# A minibinder at the surface of chorismate mutase

The target was a chorismate mutase from Hyphomicrobiales, possibly a single domain of the full protein. Its binding site combined a patch of β-strand with the surrounding loops, and the binder was an 89-residue miniprotein.

Target sequence: MADTPPNPQRLTELRAKIDAIDESMHGLLMQRAGVIDELIRIKGADRARGAAFRPGREAQMMQVLAERHRGSVPLSMIVHVWREIISTFTFMQAPYRVHLAKGDAPGTMRDMVRYQFGFTVEIVAHEDAPSAMAAAGGEANALAVVPLDGAGIWWNGLEAGKGLSVMARLPIAEVPFATVDAFVLAPPLSDPVPFDLRLYTGIVDRPGALEGWRGGHVIAPGGGDDRTLIAIPSGGSAPSGLLDIRAAGGYFAPATSTDTKR

Starting binder sequence: SKLPESIFKLAKENGIDLLSNEKEAVIDLPAGLISEPVRSLEEFKKVMLKGEDSPEVKKLKKVVLEIVEELDEKGFKFTVYSSAPPPDV

Folding the sequences together gives this model.
């Protein structure tokens, strides 16, 4: 016989607490925007302008969220909220667009880009990776997002420091819709990034050239004139059978993974 | 054929990313030191002769030169680049 109905005044009190929390959250976001406004003024006074992408800082923020996270709210929702905040305030500092290669799962690719970049940033869709990369390379501060397994060997032309290179691998969190590996390609960054995994390409000129190599792993095999794409963790080494090695950027391990080697 | 561990330690202590195998190496320099990839000791020395460096940059250039000299002496094919080159090419 515990059939006492909920106290109506208790429900009113809980709603008032929620309203106060919501007001506080909104106030903190406006305060954060004020800090970004000041950064924009300072950068304008120095006349230095460039891409405002800070993938190392972003990964650190996601790691802190994952370590602090508790309770019943899905971590993937918290990660997305922070992605919306980060991407919007990065856009305010230096406007940019995302050139998306559709691949075999165009809806999934679009969902992955919106999860990462939010809804302030414009997406321009392209049929394939070479088209998305060409458009991004011809536009200031633009990004390309390409699927790993799409048409074209998109990593063949990458040379870090001269054009587009990888700055992220998607998804950055475990989410049910993210059934495709994708890579974010960016123009040269303002600062070096201590990626969890650094990417390189090179020529493999014989079968089995990478057998026994344990200093990293193959992302995508090459062959003939097509380059092999490899990932190297900190302290790793290049395989003996890889020739004409070129740096291609890097990425951070997903925020919800405790195994950073994947 | 292998680089001494002291070279890898030197690179790490100075924020220089050094990847190698037995034949090749790739070096990512801190921001602003180099605008184009460089593939020989002679070319690297020419780039490093630009004369208006802070004391911190001079020290860093000496460290990188030591690494590149070791690579050249051991006959490595190498590339020195920056993932964060100067904004004006």
């Amino acid at each position: 016989m515990a059939d006492t109905p909920p106290n109506p005044q208790r429900l009113t009190e809980l709603r008032a607490k929620i309203d106060a929390i919501d007001e506080s959250m909104h106030g903190l976001l406006m305060q954060r925007a004020g800090v970004i406004d000041e950064l924009i003024r300072i950068k304008g006074a120095d006349r230095a302008r460039g891409a405002a992408f800070r993938p190392g800082r972003e990964a650190q923020m996601m790691q802190v969220l994952a370590e602090r996270h508790r309770g019943s709210v899905p971590l993937s929702m918290i990660v997305h909220v922070w992605r919306e905040i980060i991407s919007t305030f990065t856009f305010m500092q230096a406007p940019y667009r995302v050139h998306l290669a559709k691949g075999d799962a165009p809806g999934t690719m679009r969902d992955m880009v919106r999860y990462q970049f939010g809804f302030t940033v414009e997406i321009v869709a392209h049929e394939d990776a070479p088209s998305a990369m060409a458009a991004a390379g011809g536009e200031a501060n633009a990004l390309a997002v390409v699927p790993l397994d799409g048409a074209g060997i998109w990593w063949n032309g990458l040379e870090a420091g001269k054009g587009l290179s990888v700055m992220a691998r998607l998804p950055i969190a475990e989410v049910p819709f993210a059934t495709v590996d994708a890579f974010v390609l960016a123009p040269p960054l303002s600062d070096p990034v201590p990626f969890d995994l650094r990417l390189y390409t090179g020529i493999v000129d014989r079968p089995g050239a990478l057998e026994g190599w344990r200093g990293g792993h193959v992302i995508a095999p090459g062959g003939g004139d097509d380059r092999t794409l490899i990932a190297i963790p900190s302290g790793g080494s290049a395989p003996s059978g890889l020739l004409d090695i070129r740096a291609a950027g890097g990425y951070f391990a997903p925020a919800t993974s405790t195994d950073t080697k994947r | 054929s292998k680089l001494p561990e002291s070279i890898f330690k030197l690179a790490k202590e100075n924020g220089i990313d050094l990847l190698s195998n037995e034949k090749e190496a790739v070096i990512d320099l801190p921001a602003g030191l180099i605008s184009e990839p460089v593939r020989s000791l002679e070319e690297f020395k020419k780039v490093m002769l630009k004369g208006e460096d802070s004391p911190e940059v001079k020290k860093l250039k000496k460290v990188v030169l030591e690494i590149v000299e070791e690579l050249d002496e051991k006959g490595f094919k190498f590339t020195v680049y920056s993932s964060a080159p100067p904004p004006d090419v």

At the outset, the binder's strand residues Leu19 and Val26 lay against target Tyr200 and its nonpolar neighbours. Binder Asp17, Arg39 and Lys77 formed salt bridges with target Arg198, Glu159 and Asp244, respectively.

All structures were computer models, and their binding effects were predicted rather than measured. Each trial modified the best design so far, called the template, and was compared with it.

## Trial 1: Y81H

Variant Y81H was predicted to be affinity-lowering. On the binder's third strand, histidine kept the tyrosine's contacts with target Ala160 and Ala247, while binder Ala84 lost contact with target Asp191. The smaller, more polar ring may have covered the two alanines less well. Tyr81 was retained.

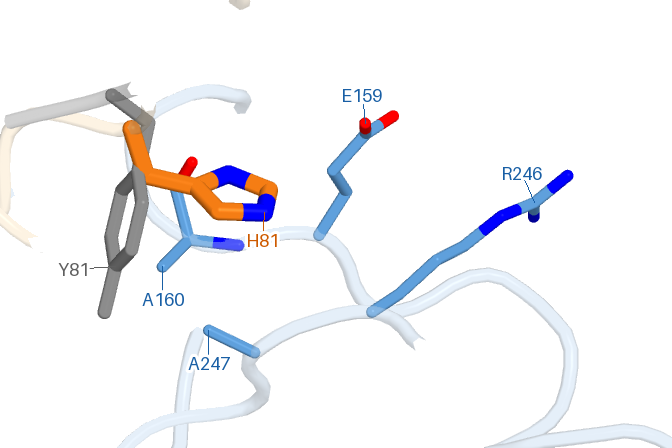
Y81H beside target Glu159, Ala160, Arg246 and Ala247, with the old side chain in gray, the new in orange and target residues in blue. These views use one predicted model apiece and draw its polar contacts as dashes; the description keeps to bonds found in a majority of the models.

## Trial 2: S83N

In predicted binding, the S83N variant was improved, and it became the template. The binder's loop serine had only grazed target Leu189 and Pro192, whereas asparagine rested against Pro192, probably through its longer reach. Binder Tyr81 also gained packing and a hydrogen bond with target Glu159, although binder Arg39 came near the like charge of target Arg246.

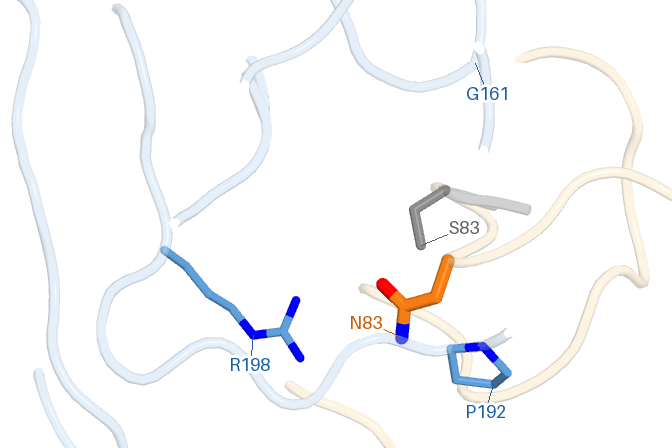
S83N with target Gly161, Pro192 and Arg198.

## Trial 3: E24D/D28K

Given E24D/D28K, the variant was expected to surpass the template in binding, and both second-strand substitutions were carried forward. Binder Asp24 still lay against target Leu243 and Ile245 and hydrogen-bonded to the Asp244 backbone, but it lost the bond to Ile245 and sat near Asp244's negative charge. Binder Lys28 gave up the aspartate's hydrogen bond to target Tyr200 and merely brushed Val193.

These local changes did not explain the gain. It may have arisen in the loops, where binder Pro37, Asn83 and Ala84 newly met target Gly161, Ser190 and Pro188, respectively.

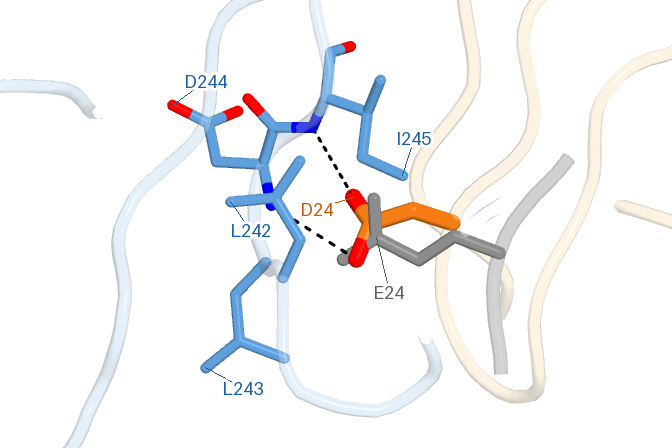
E24D alongside target Leu242, Leu243, Asp244 and Ile245.

## Trial 4: D24S/A31P/Y81V

Taken as a set, D24S/A31P/Y81V appeared to disfavor binding in the model and was not kept. Binder Ser24 hydrogen-bonded to the backbone of target Asp244 and Ile245, and Pro31 reached target Asp191 and Pro192 from a previously unengaged loop position. Binder Val81, however, scarcely reached target Ala160 and lost Ala247. The missing aromatic ring was a plausible cause, though the trial did not isolate it.

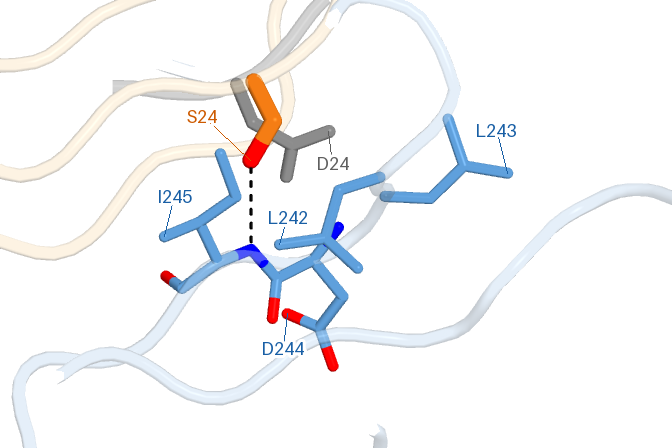
D24S alongside target Leu242, Leu243, Asp244 and Ile245.

## Trial 5: Y81V/N83S

With Y81V/N83S, the binder was predicted to grip the target far worse, so the template stood. Binder Val81 touched target Ala160 but not Ala247, and Ser83 only skimmed the target loop where asparagine had fitted against Ser190, Asp191 and Pro192. Shortening both side chains probably left this region poorly filled.

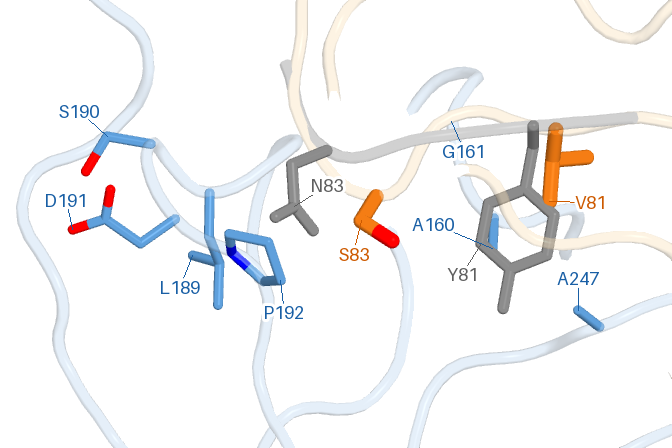
Y81V and N83S with target Ala160, Ala247 and the loop from Leu189 to Pro192.

## Trial 6: E36Q/N83D

In the E36Q/N83D variant, predicted recognition of the target was poorer than in the template. Binder loop residue 36 remained at the fringe of target Lys162. Binder Asp83 made a backbone hydrogen bond with target Leu189 but lost the asparagine's packing. A carboxylate may have been unwelcome near target Asp191, although E36Q could also have contributed. Neither was kept.

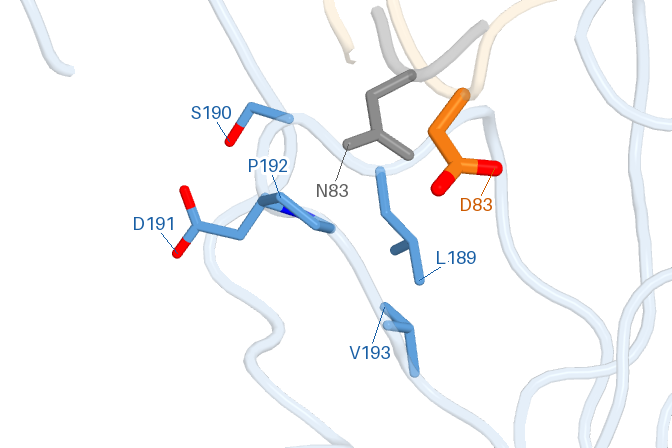
N83D against the target segment from Leu189 to Val193.

## Trial 7: R39Q/A84E

Variant R39Q/A84E was predicted to be strongly affinity-lowering and was discarded. Glutamine at binder loop position 39 abolished the salt bridge to target Glu159. Binder Glu84 stayed against target Pro188 and reached Lys162, but its backbone hydrogen bond moved from target Leu189 to Gly161. The binder as a whole shifted, separating its Val26 from target Tyr200. Either the lost ion pair or the displacement could have been responsible.

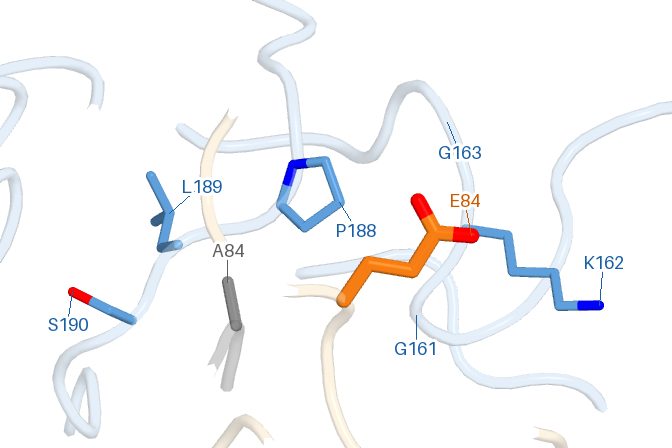
A84E with target Gly161, Lys162, Pro188 and Leu189.

## Trial 8: A31P

Taken on its own, A31P appeared to disfavor modelled binding strongly, and the template was unchanged. Neither alanine nor proline held a stable contact with the target, yet binder Pro37 and Asn83 parted from target Gly161 and Ser190, respectively. Proline restricts the backbone, so an indirect effect on loop shape was possible.

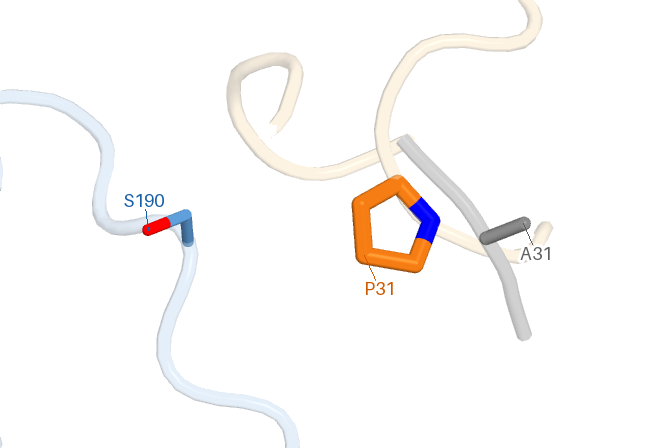
A31P with target Ser190.

## Trial 9: K28Y/P37E/N83S

In computed binding, the K28Y/P37E/N83S variant was severely impaired, and it was dropped. Binder Tyr28 gained contacts with target Arg198 and Ala247. Binder Glu37 formed a salt bridge with target Lys162, but gave up the proline's fit against Glu159 and Gly161 and brought its charge close to Glu159. Binder Ser83 retained only target Pro192, and neighbouring Ala84 lost its backbone bond to target Leu189. The losses in the two loops may have outweighed the additions.

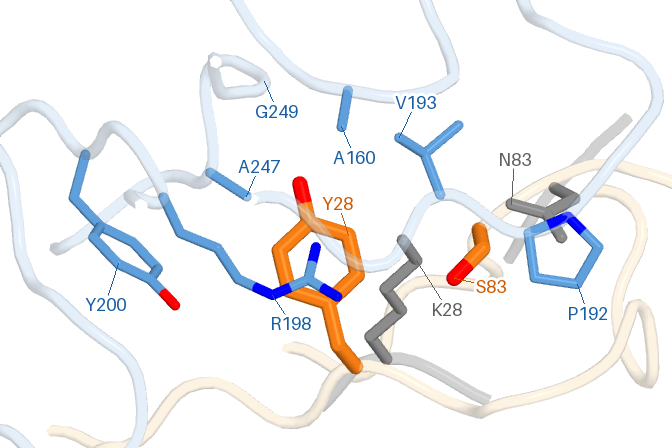
K28Y and N83S with target Pro192, Val193, Arg198, Tyr200 and Ala247.

## Trial 10: T79E

Given T79E, the variant was expected to fall far short of the template in binding and was set aside. On the binder's third strand, threonine had made no persistent contact, while glutamate lay against target Arg246 and hydrogen-bonded to the Ala247 backbone. Binder Asn83 lost target Ser190, but the contacts did not account for so large a decline.

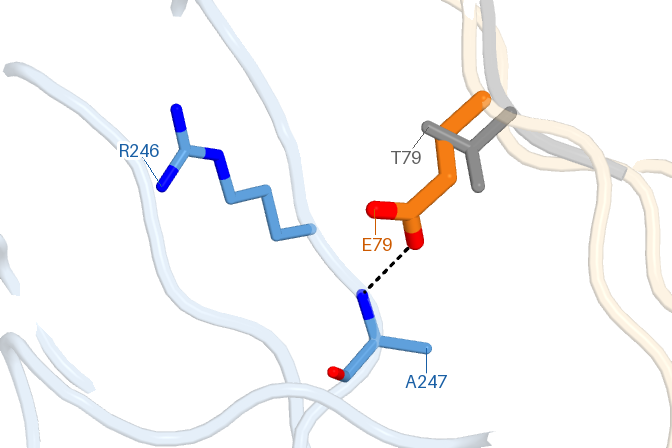
T79E beside target Arg246 and Ala247.

## Trial 11: E22R/D24E

With E22R/D24E, the binder was predicted to hold the target far worse, and the template stayed. Beforehand, binder loop residue Glu22 had lightly touched target Ser240, and Asp24 had bonded to the backbone of target Asp244. The variant could not be placed reliably on the target, so no structural explanation could be drawn.

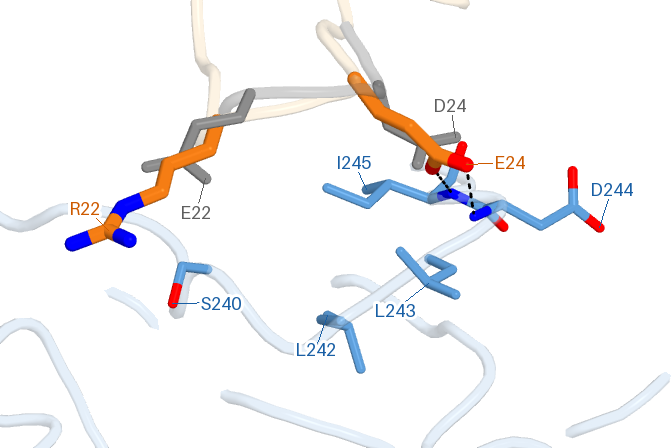
E22R and D24E with target Ser240 and Leu242 to Ile245.

## Trial 12: D24S/A31P/T79E

In the D24S/A31P/T79E variant, predicted recognition was improved, and all three substitutions entered the template. Binder Ser24 removed a negative charge beside target Asp244 and hydrogen-bonded to the Ile245 backbone. Binder Glu79 again engaged target Arg246 and Ala247, while Pro31 had no lasting partner. Binder Lys23, Val26 and Glu36 gained contacts with target Leu243, Arg246 and Lys162, respectively.

A31P and T79E had each been strongly unfavorable alone, so their effects appeared to depend on context. Removing the acid at position 24 may have made a new one at 79 tolerable. Binder Asn83 again lost target Ser190, suggesting that this contact was dispensable.

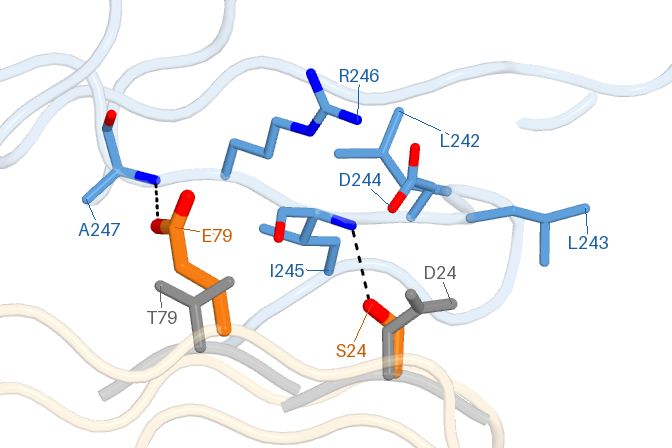
D24S and T79E along the target segment from Leu242 to Ala247.

## Trial 13: A84G

Variant A84G was predicted to be roughly affinity-preserving and did not replace the template. Glycine lost the binder alanine's contact with target Pro188 but kept the backbone hydrogen bond to Leu189, suggesting that the methyl group contributed little.

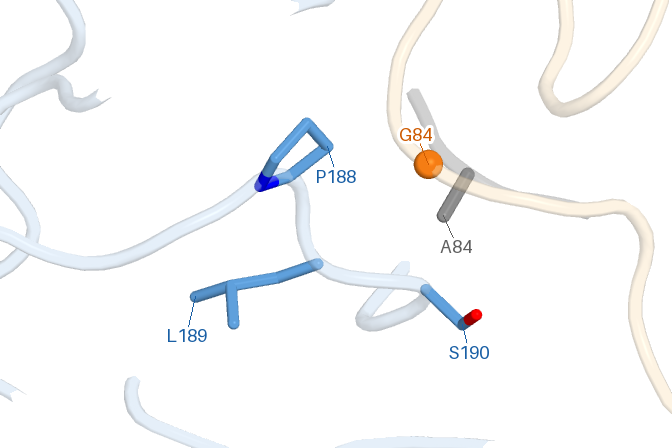
A84G with target Pro188, Leu189 and Ser190.

## Trial 14: D17E/D88E

In predicted binding, the D17E/D88E variant was essentially unchanged, and it was not adopted. On the binder's first strand, Glu17 exchanged the salt bridge with target Arg198 for a glancing contact, while loop residue 88 had no stable partner in either form. That ion pair therefore seemed to add little.

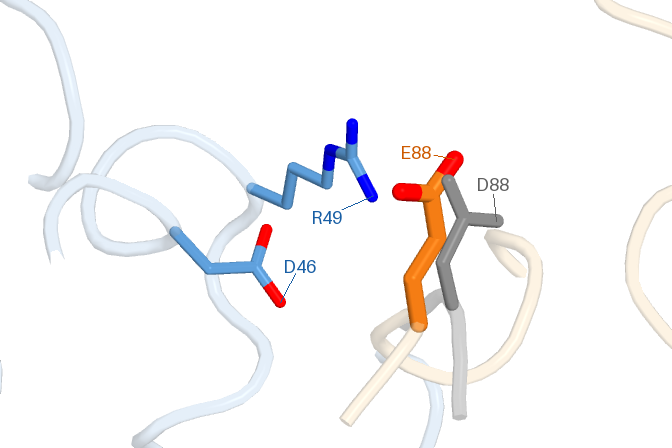
D88E with target Asp46 and Arg49.

## What the target favored

The best design came from trial 12. It carried E24S/D28K/A31P/T79E/S83N relative to the start and was predicted to bind far better, with a confidently modelled interface.

Final binder sequence: SKLPESIFKLAKENGIDLLSNEKSAVIKLPPGLISEPVRSLEEFKKVMLKGEDSPEVKKLKKVVLEIVEELDEKGFKFEVYSNAPPPDV

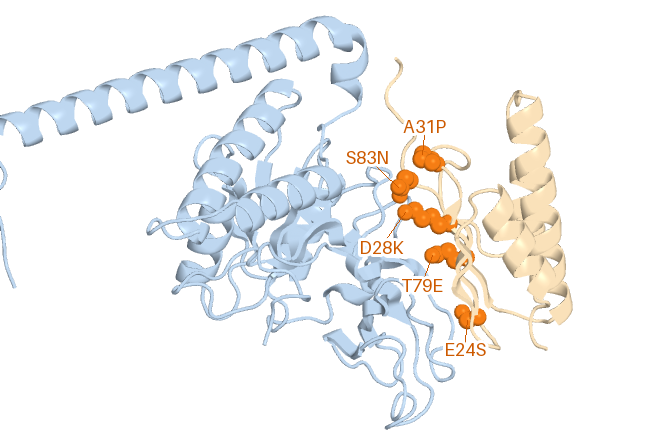
The final complex, with the target in pale blue, the binder in pale orange and side chains that differ from the start as orange spheres.

The predictions favored a binder with tyrosine at 81 spanning target Ala160 and Ala247, and asparagine at 83 beside target Asp191. Along the target segment from Ile245 to Ala247, they favored a small, neutral serine at binder position 24 and glutamate at 79, in combination with Pro31. Nonpolar binder Leu19 and Val26 covered target Tyr200, although neither was varied. Binder Pro37 and positively charged Arg39 appeared to suit the target's Glu159 loop, while position 84 kept its backbone bond with either alanine or glycine.

Binder changes to avoid, on these predictions, were smaller residues at 81 and the introduction of Pro31 or Glu79 alone. Serine or aspartate at 83, glutamate at 37 or 84, loss of Arg39 and the E22R/D24E pair also accompanied poorer predicted binding, although those trials each changed several residues at once.